# Editing an antibody Fv against the mRNA interferase YafQ

The target is the mRNA interferase YafQ from Actinomycetota: MLKPDYTAAFQRDIKKLKRKHADLRPLKEVIRLVLEDTADSKEALRRRHRAHTLTGDLNGVLECHIGNAGGWLLLWIRDDGTAMFMRTGSHDELLGK

The starting Fv, numbered sequentially along each chain, is: VH: QVQLQQWGAGLLKPSETLSLTCAVYGGSFRNYEWSWIRQPPGKGLEWIGEILEPDSPNYNPSLKSRVTMSVDTSKNQFSLKVSSVTAADTAVYFCARGSYKLNAIDVWGKGTTVTVSS VL: QSVLTQPPSASGTPGQRVSISCSGSSSNIGSNSVWWYQQLPGTAPKLLIFRNNKRPSGVPDRFSGSKSGTSASLAISGLRSEDEADYYCAAQDSSDGNTVFGTGTKVTVL

Predicted structure:
Amino acid sequence: MLKPDYTAAFQRDIKKLKRKHADLRPLKEVIRLVLEDTADSKEALRRRHRAHTLTGDLNGVLECHIGNAGGWLLLWIRDDGTAMFMRTGSHDELLGK
Amino acid sequence: QVQLQQWGAGLLKPSETLSLTCAVYGGSFRNYEWSWIRQPPGKGLEWIGEILEPDSPNYNPSLKSRVTMSVDTSKNQFSLKVSSVTAADTAVYFCARGSYKLNAIDVWGKGTTVTVSS
Amino acid sequence: QSVLTQPPSASGTPGQRVSISCSGSSSNIGSNSVWWYQQLPGTAPKLLIFRNNKRPSGVPDRFSGSKSGTSASLAISGLRSEDEADYYCAAQDSSDGNTVFGTGTKVTVL
């Protein structure tokens, strides 16, 4: 099980979502899967949430989708027993378009 | 290799507004937090604030009432204004880049010396 | 509110090991990763350590970082005259999302 780390940017993204009254339960479930770090949880992230590694300036950063609509993203990096949650929000906010 | 180039007026009188600008070259502007930090003569570093997008500033609470930061994404620039300056605002002011991947402020401008005289 | 406390100075002779402490709280060092800067006289700070113990490319392995509880430490082994500088720790504070810096440590090579 990985230890969580939350960047200040992620914490601000959460406050923004709360101000918009977003349902955070889908995000919490995905975070749980990331932290479990088992063969089954990684497969669930890949199949159900389209988890993959980004390229370019964000090379090595993992991205996946929250919920069914596909416009809500989670970015994290995995580093030696820790999952660092970097950002969460719309595709345009995080990746630009 | 990203580089930060900063400019602005270095000599102010009390009650004036400090205005500094920082331009980003040789790297992406998106997906980074853009920061201002100051260092009074012979003293340590003081974080002023950071901004990702025009509507997402975060300021040092002790300065928040006097500080405005802004971004011009079309020019890859970000700016700092500090209103109602006093001698206590005399410092070297640095612009800097915050990297989510490193979880750290990783690239710094060379600094601008700002002196508030009498 | 938040400040990270460092000793004001540390010193050693060439070849020695020097350690610099950085004391914080549960909301900053206790919950978030720590990074370190070297500031040579008359220059901007340079990132030395990130995510507690990682070195950027170009930083020699004689610089090392560690974190335990609400405290962090920077160690310089094999001290050299060029290491004479000011050193700052930093972390984000979860209570307000702000970045907080350490008070700074002047390292002198004797």
């Amino acid at each position: 099980m990985l230890k969580p780390d939350y960047t200040a940017a992620f914490q601000r993204d959460i406050k923004k979502l709360k101000r918009k009254h977003a349902d955070l339960r889908p995000l919490k479930e995905v975070i749980r899967l990331v932290l479990e770090d088992t063969a089954d949880s990684k497969e669930a992230l890949r199949r159900r949430h389209r988890a993959h590694t980004l390229t370019g300036d964000l090379n090595g950063v993992l991205e996946c989708h929250i919920g069914n609509a596909g416009g809500w993203l989670l970015l994290w990096i995995r580093d030696d027993g820790t999952a660092m949650f970097m950002r969460t929000g719309s595709h345009d906010e995080l990746l630009g378009k | 290799q990203v580089q930060l180039q900063q400019w602005g007026a270095g000599l102010l009188k009390p009650s004036e507004t400090l205005s500094l600008t920082c331009a980003v070259y040789g790297g992406s502007f998106r997906n980074y937090e853009w920061s201002w930090i100051r260092q009074p003569p012979g003293k340590g570093l003081e974080w002023i604030g950071e901004i990702l997008e025009p509507d997402s500033p975060n300021y040092n609470p002790s300065l928040k009432s006097r500080v405005t930061m802004s971004v011009d994404t079309s020019k890859n620039q970000f700016s700092l204004k500090v209103s109602s300056v006093t001698a206590a605002d005399t410092a070297v002011y640095f612009c800097a880049r915050g990297s989510y991947k490193l979880n750290a402020i990783d690239v710094w401008g060379k600094g601008t010396t700002v002196t508030v005289s009498s | 509110q938040s400040v990270l406390t460092q000793p004001p100075s540390a010193s050693g002779t060439p070849g020695q090991r020097v350690s610099i402490s950085c004391s914080g709280s549960s909301s900053n060092i206790g919950s978030n990763s720590v990074w370190w800067y070297q500031q040579l006289p008359g220059t901007a700070p340079k990132l030395l350590i990130f995510r507690n113990n990682k070195r950027p490319s170009g930083v020699p392995d004689r610089f090392s970082g560690s974190k335990s509880g609400t405290s962090a430490s920077l160690a310089i082994s094999g001290l050299r005259s060029e290491d004479e500088a000011d050193y700052y720790c930093a972390a984000q504070d979860s209570s307000d999302g702000n970045t907080v810096f350490g008070t700074g440590t002047k390292v002198t090579v004797l």

All structures and effects on binding here come from prediction, so they are plausible estimates rather than measurements.

## Heavy E33P and light N98S

Heavy E33 forms a salt bridge with target R12, while light N98 has no steady contact. What happens when they become proline and serine?

The design underperforms in silico, and the parent sequence, the best so far, is kept. No reliable pose emerges, but proline cannot pair with arginine, so the missing salt bridge is a likely cause.

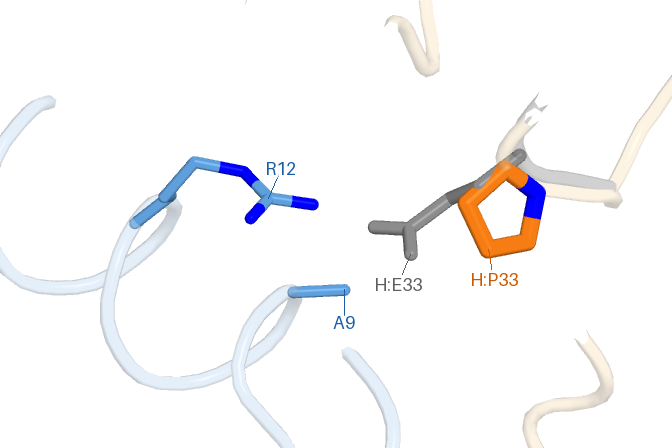
Heavy E33P, with the old side chain gray, the new one orange, and target A9 and R12 blue. Here and below, any dashes link polar atoms that lie close in one sampled model; a bond that most other predictions lack is treated as absent in the text.

## Heavy S28D and light R51N

Heavy S28 hydrogen-bonds to target D57, and light R51 makes a salt bridge with target D79 while resting against M84. How do aspartate and asparagine compare?

Predicted affinity is far lower, and both edits are dropped. The pose is uncertain, but either could contribute: aspartate may repel target D57, and asparagine lacks the charge to pair with D79.

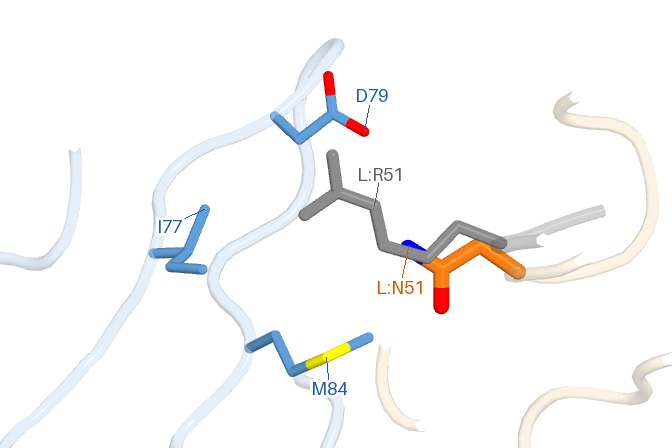
Light R51N with target I77, D79 and M84.

## Light N32T/K54R

Light N32 grazes target D5, Y6 and Q11, and light K54 forms a salt bridge with target D79. What do threonine and arginine do here?

The prediction is essentially unchanged, so the parent sequence stays. Light T32 still brushes target D5 and Y6, and light R54 keeps the salt bridge, suggesting that either positive side chain serves.

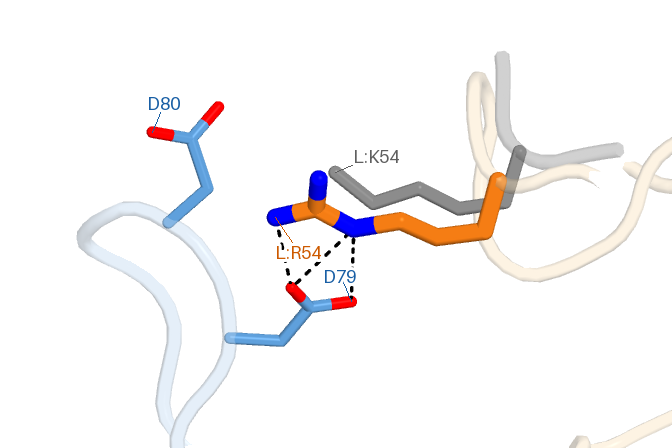
Light K54R with target D79 and D80.

## Heavy K101E and light Q92L

Heavy K101 hydrogen-bonds to the backbone of target N59. Light Q92 lies against target A8 and bonds to its backbone. What follows from substituting glutamate and leucine?

The design comes out far behind in the prediction and is set aside. Without a dependable pose, the cause is unclear. Glutamate cannot donate a hydrogen bond as lysine does, and leucine may fit poorly beside target A8.

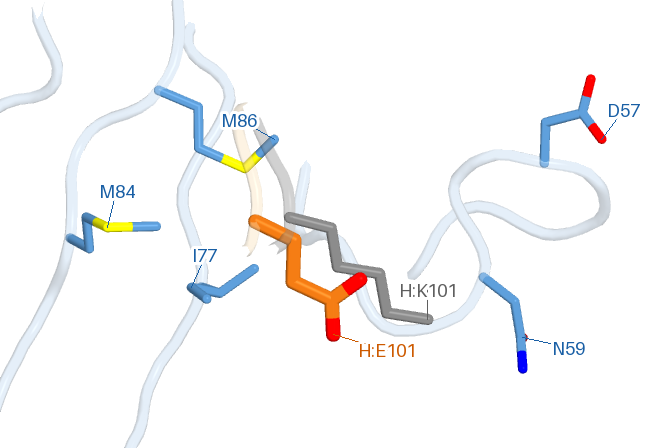
Heavy K101E with target D57, N59, I77, M84 and M86.

## Heavy K101R and light Q92K

What if the same residues, which bond to the target backbone at N59 and A8, become arginine and lysine?

The pair is predicted to diminish binding sharply and is discarded. No trustworthy pose is found, although heavy 101 stays positive. Arginine may be too bulky there, or a long, charged side chain may be unsuitable at light 92.

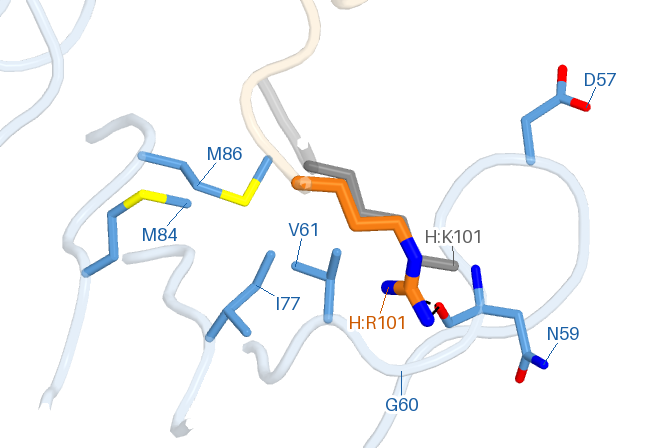
Heavy K101R with target residues including D57, N59, V61 and I77.

## Heavy E33P and light R51K

Heavy E33 pairs with target R12, and light R51 contacts target D79 and M84. How does the design fare with proline and lysine?

It underperforms heavily in silico, with no settled pose, and the parent sequence stands. The drop exceeds that of the earlier design with heavy E33P, hinting that lysine replaces light R51 poorly despite sharing its charge.

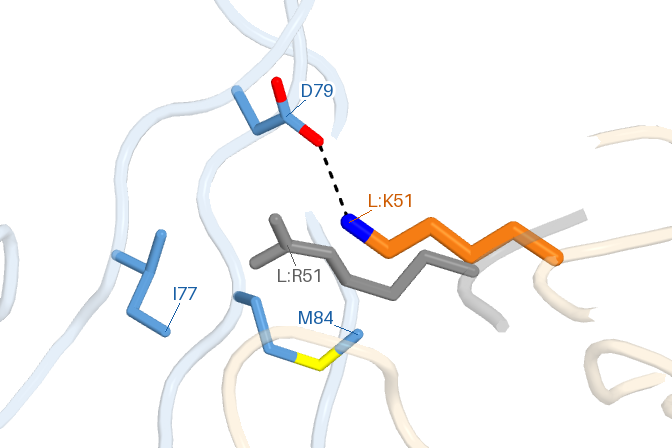
Light R51K with target I77, D79 and M84.

## Heavy N58Y and light G97L

Heavy N58 only skims target R12, and light G97 skims target A8 and R12. What is the effect of tyrosine and leucine?

Predicted affinity is higher, and this design becomes the parent sequence. Heavy Y58 and heavy E50 now press against target R12. Light L97 lies along target Q11, R12 and K15, and its backbone hydrogen-bonds to R12. The larger residues probably help by covering the hydrocarbon stems of these long helical side chains, though neither edit is tested alone.

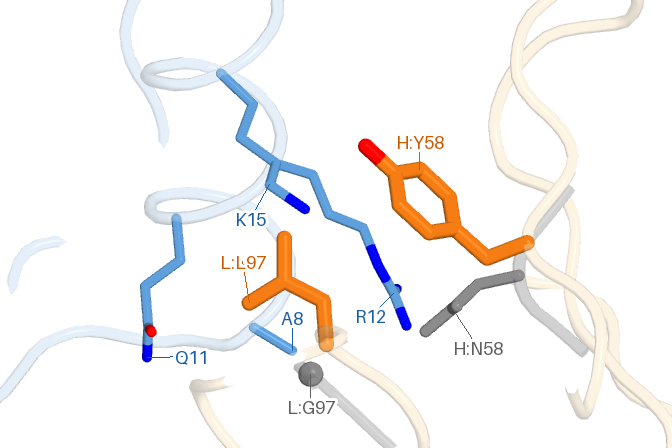
Light G97L and heavy N58Y with target A8, Q11, R12 and K15.

## Light R51K/K54E

Light R51 pairs with target D79 and touches M84, while light K54 now bridges to target D79 and D80. Where do lysine and glutamate leave the design?

It falls far behind in the prediction, and neither edit is kept. Its placement is unreliable, but glutamate would plausibly repel the two target aspartates, and lysine lacks arginine's broad hydrogen-bonding tip.

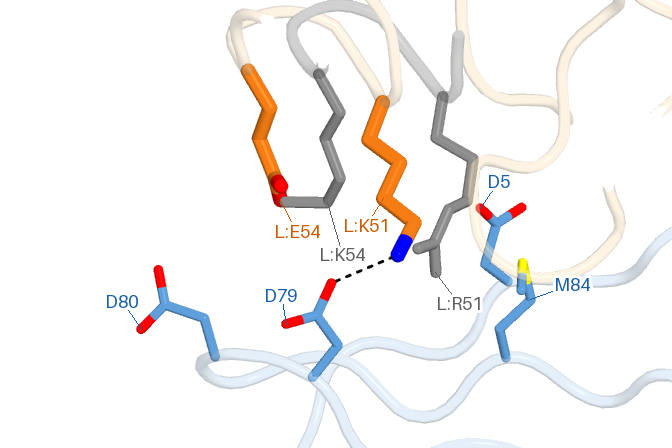
Light R51K/K54E with target D5, D79, D80 and M84.

## Light K54Y/L97Q

Light K54 pairs with target D79 and D80, and light L97 covers target Q11, R12 and K15. How do tyrosine and glutamine perform?

They are predicted to diminish binding, so the parent sequence remains. Light Y54 hardly engages the aspartates. Light Q97 retains the contacts with target R12 and K15 but not Q11, and light Q92 loses its hydrogen bond to target A8. The lost salt bridges, the reduced packing or both may be responsible.

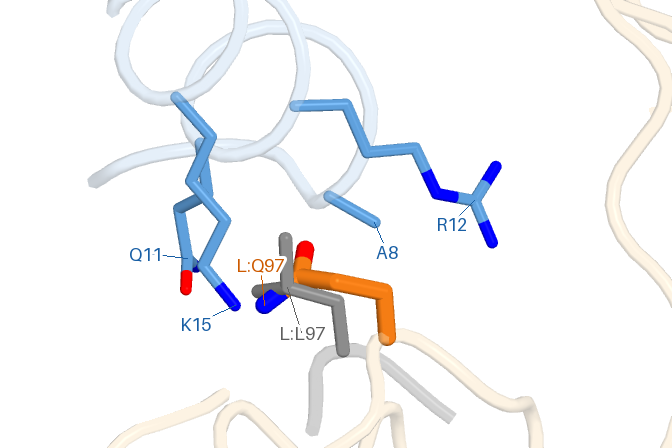
Light L97Q with target A8, Q11, R12 and K15.

## Heavy E53D/N103K

Heavy E53 forms salt bridges with target K16 and R87, close to the like-charged E93. Heavy N103 rests on target M84. What comes of aspartate and lysine?

The design comes out level in the prediction and is not adopted. Heavy K103 still touches target M84, adding a salt bridge to D5 and a hydrogen bond to the Y6 backbone. The shorter heavy D53 gives up its salt bridges, and packing shifts elsewhere. Gains and losses may cancel.

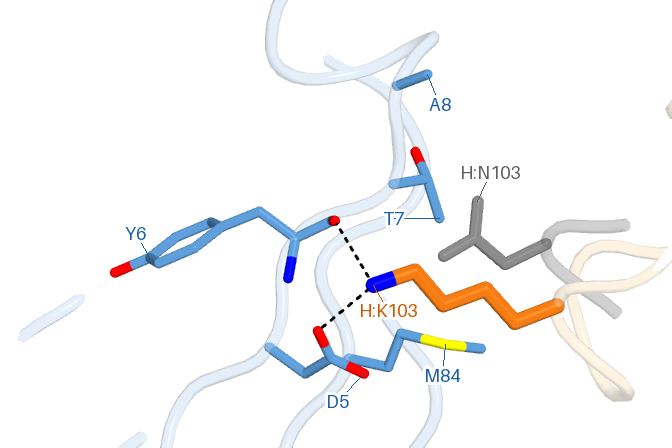
Heavy N103K with target D5, Y6, T7, A8 and M84.

## Heavy S56H and light R51N

Heavy S56 has no consistent partner, whereas light R51 engages target D79 and M84. What changes with histidine and asparagine?

Predicted affinity is lower, and the edits are dropped. Heavy H56 merely brushes target K16 and R19, as light N51 does target D5 and D79. A new hydrogen bond from light S33 to target D5 apparently cannot replace the arginine's salt bridge and packing.

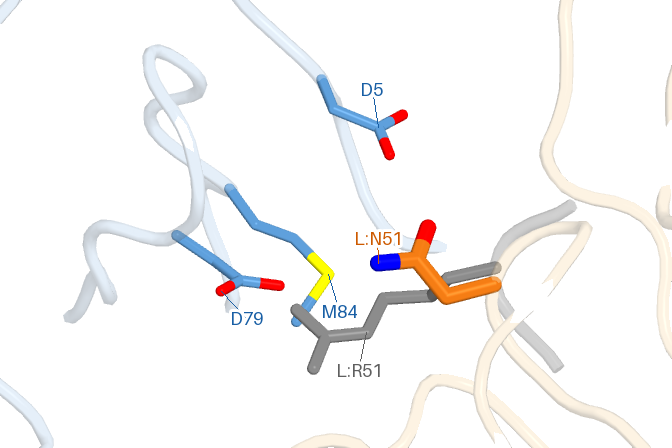
Light R51N with target D5, D79 and M84.

## Heavy Y58N and light N32S

Heavy Y58 sits against target R12, and light N32 lightly touches target Y6 and Q11. Do asparagine and serine alter the result?

Predicted affinity is about the same, and the parent sequence is retained. Heavy N58 and E50 no longer pack against target R12, and light S32 grazes target D5. The tyrosine seems dispensable here, suggesting that light L97 supplies much of their earlier joint gain.

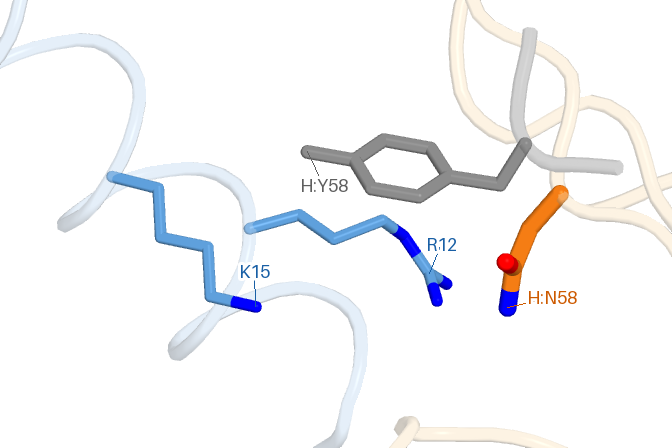
Heavy Y58N with target R12 and K15.

## Light Q92T

Light Q92 touches target A8 and hydrogen-bonds to its backbone. How does threonine compare?

It outperforms glutamine in silico by a wide margin and enters the parent sequence. Light T92 stays against target A8 without the hydrogen bond, so the contacts alone do not explain the gain. A compact side chain may fit better against the helix, consistent with the poor predictions for designs carrying leucine or lysine here.

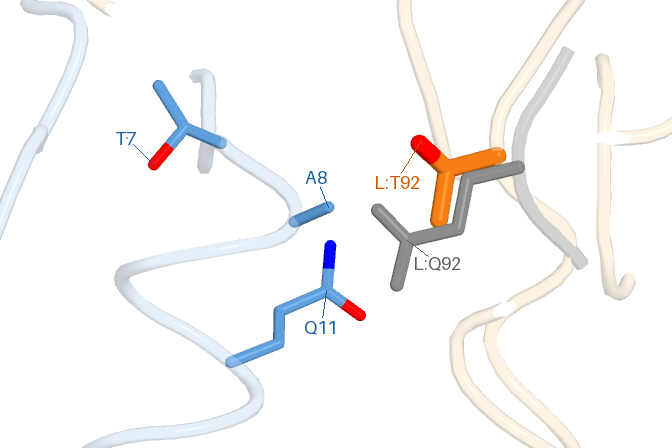
Light Q92T with target T7, A8 and Q11.

## Heavy Y58N and light N32S alongside light T92

Heavy Y58 still rests on target R12, and light N32 now hydrogen-bonds to target Q11. What do asparagine and serine do in this setting?

The design comes out behind in the prediction, leaving the parent sequence in place. Both new residues make only glancing contact. Light S94 also loses its hydrogen bond to target Q11, and heavy Y100 its packing against target A9. The same edits probably cost more now because there are bonds to target Q11 to lose.

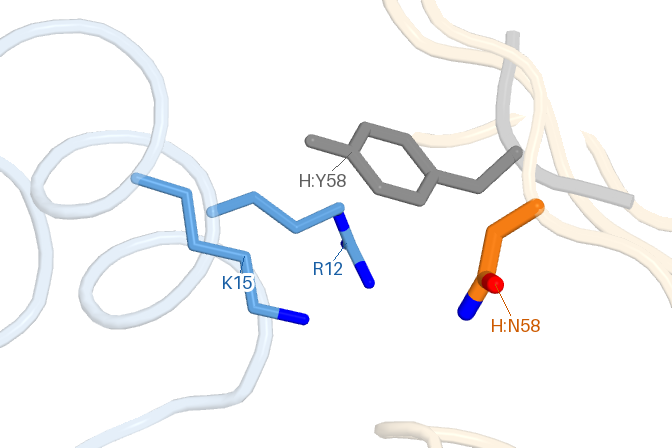
Heavy Y58N with target R12 and K15.

## Heavy S28K/Y100L

Heavy S28 now scarcely reaches target D57, while heavy Y100 lies against target A9, M86 and R87. What results from lysine and leucine?

Together they are predicted to boost binding, and both are kept. Heavy K28 packs against target D57 and forms a salt bridge with it, while heavy K101 gains a hydrogen bond to that residue's backbone. Heavy L100 packs only against target R87. The new charge pair plausibly helps, but the two edits' shares cannot be separated.

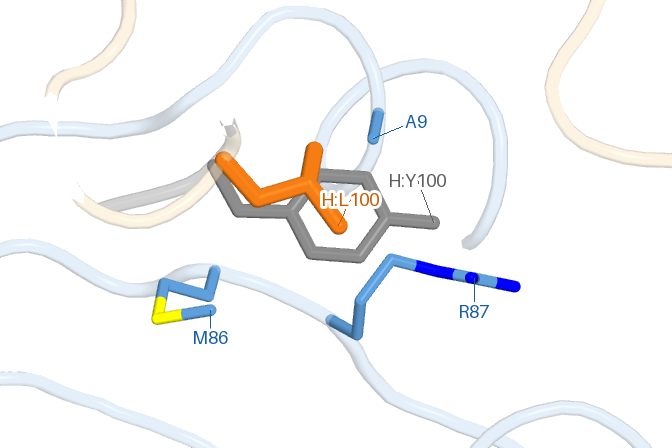
Heavy Y100L with target A9, M86 and R87.

## What the predictions favor against YafQ

The best design overall carries heavy S28K/N58Y/Y100L and light Q92T/G97L. Its interface is confidently modelled, and its predicted affinity is far higher than that of the starting Fv.

Its sequence is: VH: QVQLQQWGAGLLKPSETLSLTCAVYGGKFRNYEWSWIRQPPGKGLEWIGEILEPDSPYYNPSLKSRVTMSVDTSKNQFSLKVSSVTAADTAVYFCARGSLKLNAIDVWGKGTTVTVSS VL: QSVLTQPPSASGTPGQRVSISCSGSSSNIGSNSVWWYQQLPGTAPKLLIFRNNKRPSGVPDRFSGSKSGTSASLAISGLRSEDEADYYCAATDSSDLNTVFGTGTKVTVL

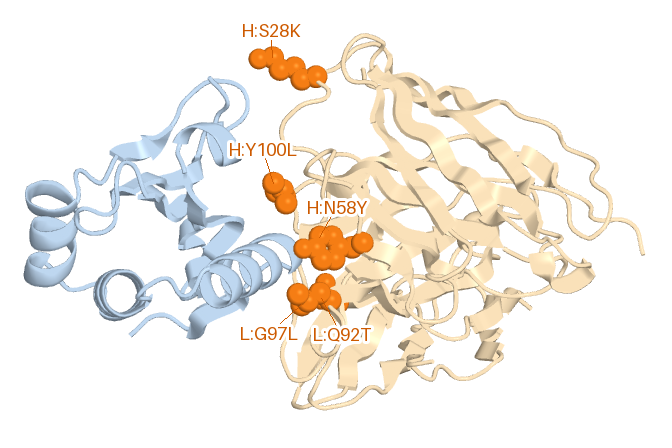
The final complex, with the target pale blue, the binder pale orange and side chains that differ from the start as orange spheres.

Along the target helix from A8 to K15, the predictions favor charge pairing combined with close packing. Acidic heavy E33 and E50 pair with target R12, flanked by aromatic heavy Y58 and hydrophobic light L97. Polar light N32 and S94 hydrogen-bond to target Q11. Compact threonine at light 92, against target A8, gives the only gain traced to a single edit.

The target's acidic sites call for positive partners: lysines at heavy 28 and 101 near target D57, and arginine at light 51 with lysine or arginine at light 54 near target D79. Target R87 is met by acidic heavy E53 and by leucines at heavy 52 and 100, while target M84 supports light R51 and heavy N103.

The predictions argue against acidic residues at heavy 28, heavy 101 or light 54, proline at heavy 33, and leucine or lysine at light 92. Even the charge-preserving light R51K and heavy K101R appear only in designs with much lower predicted affinity. These cautions all come from paired edits, so the cost of any one alone remains uncertain.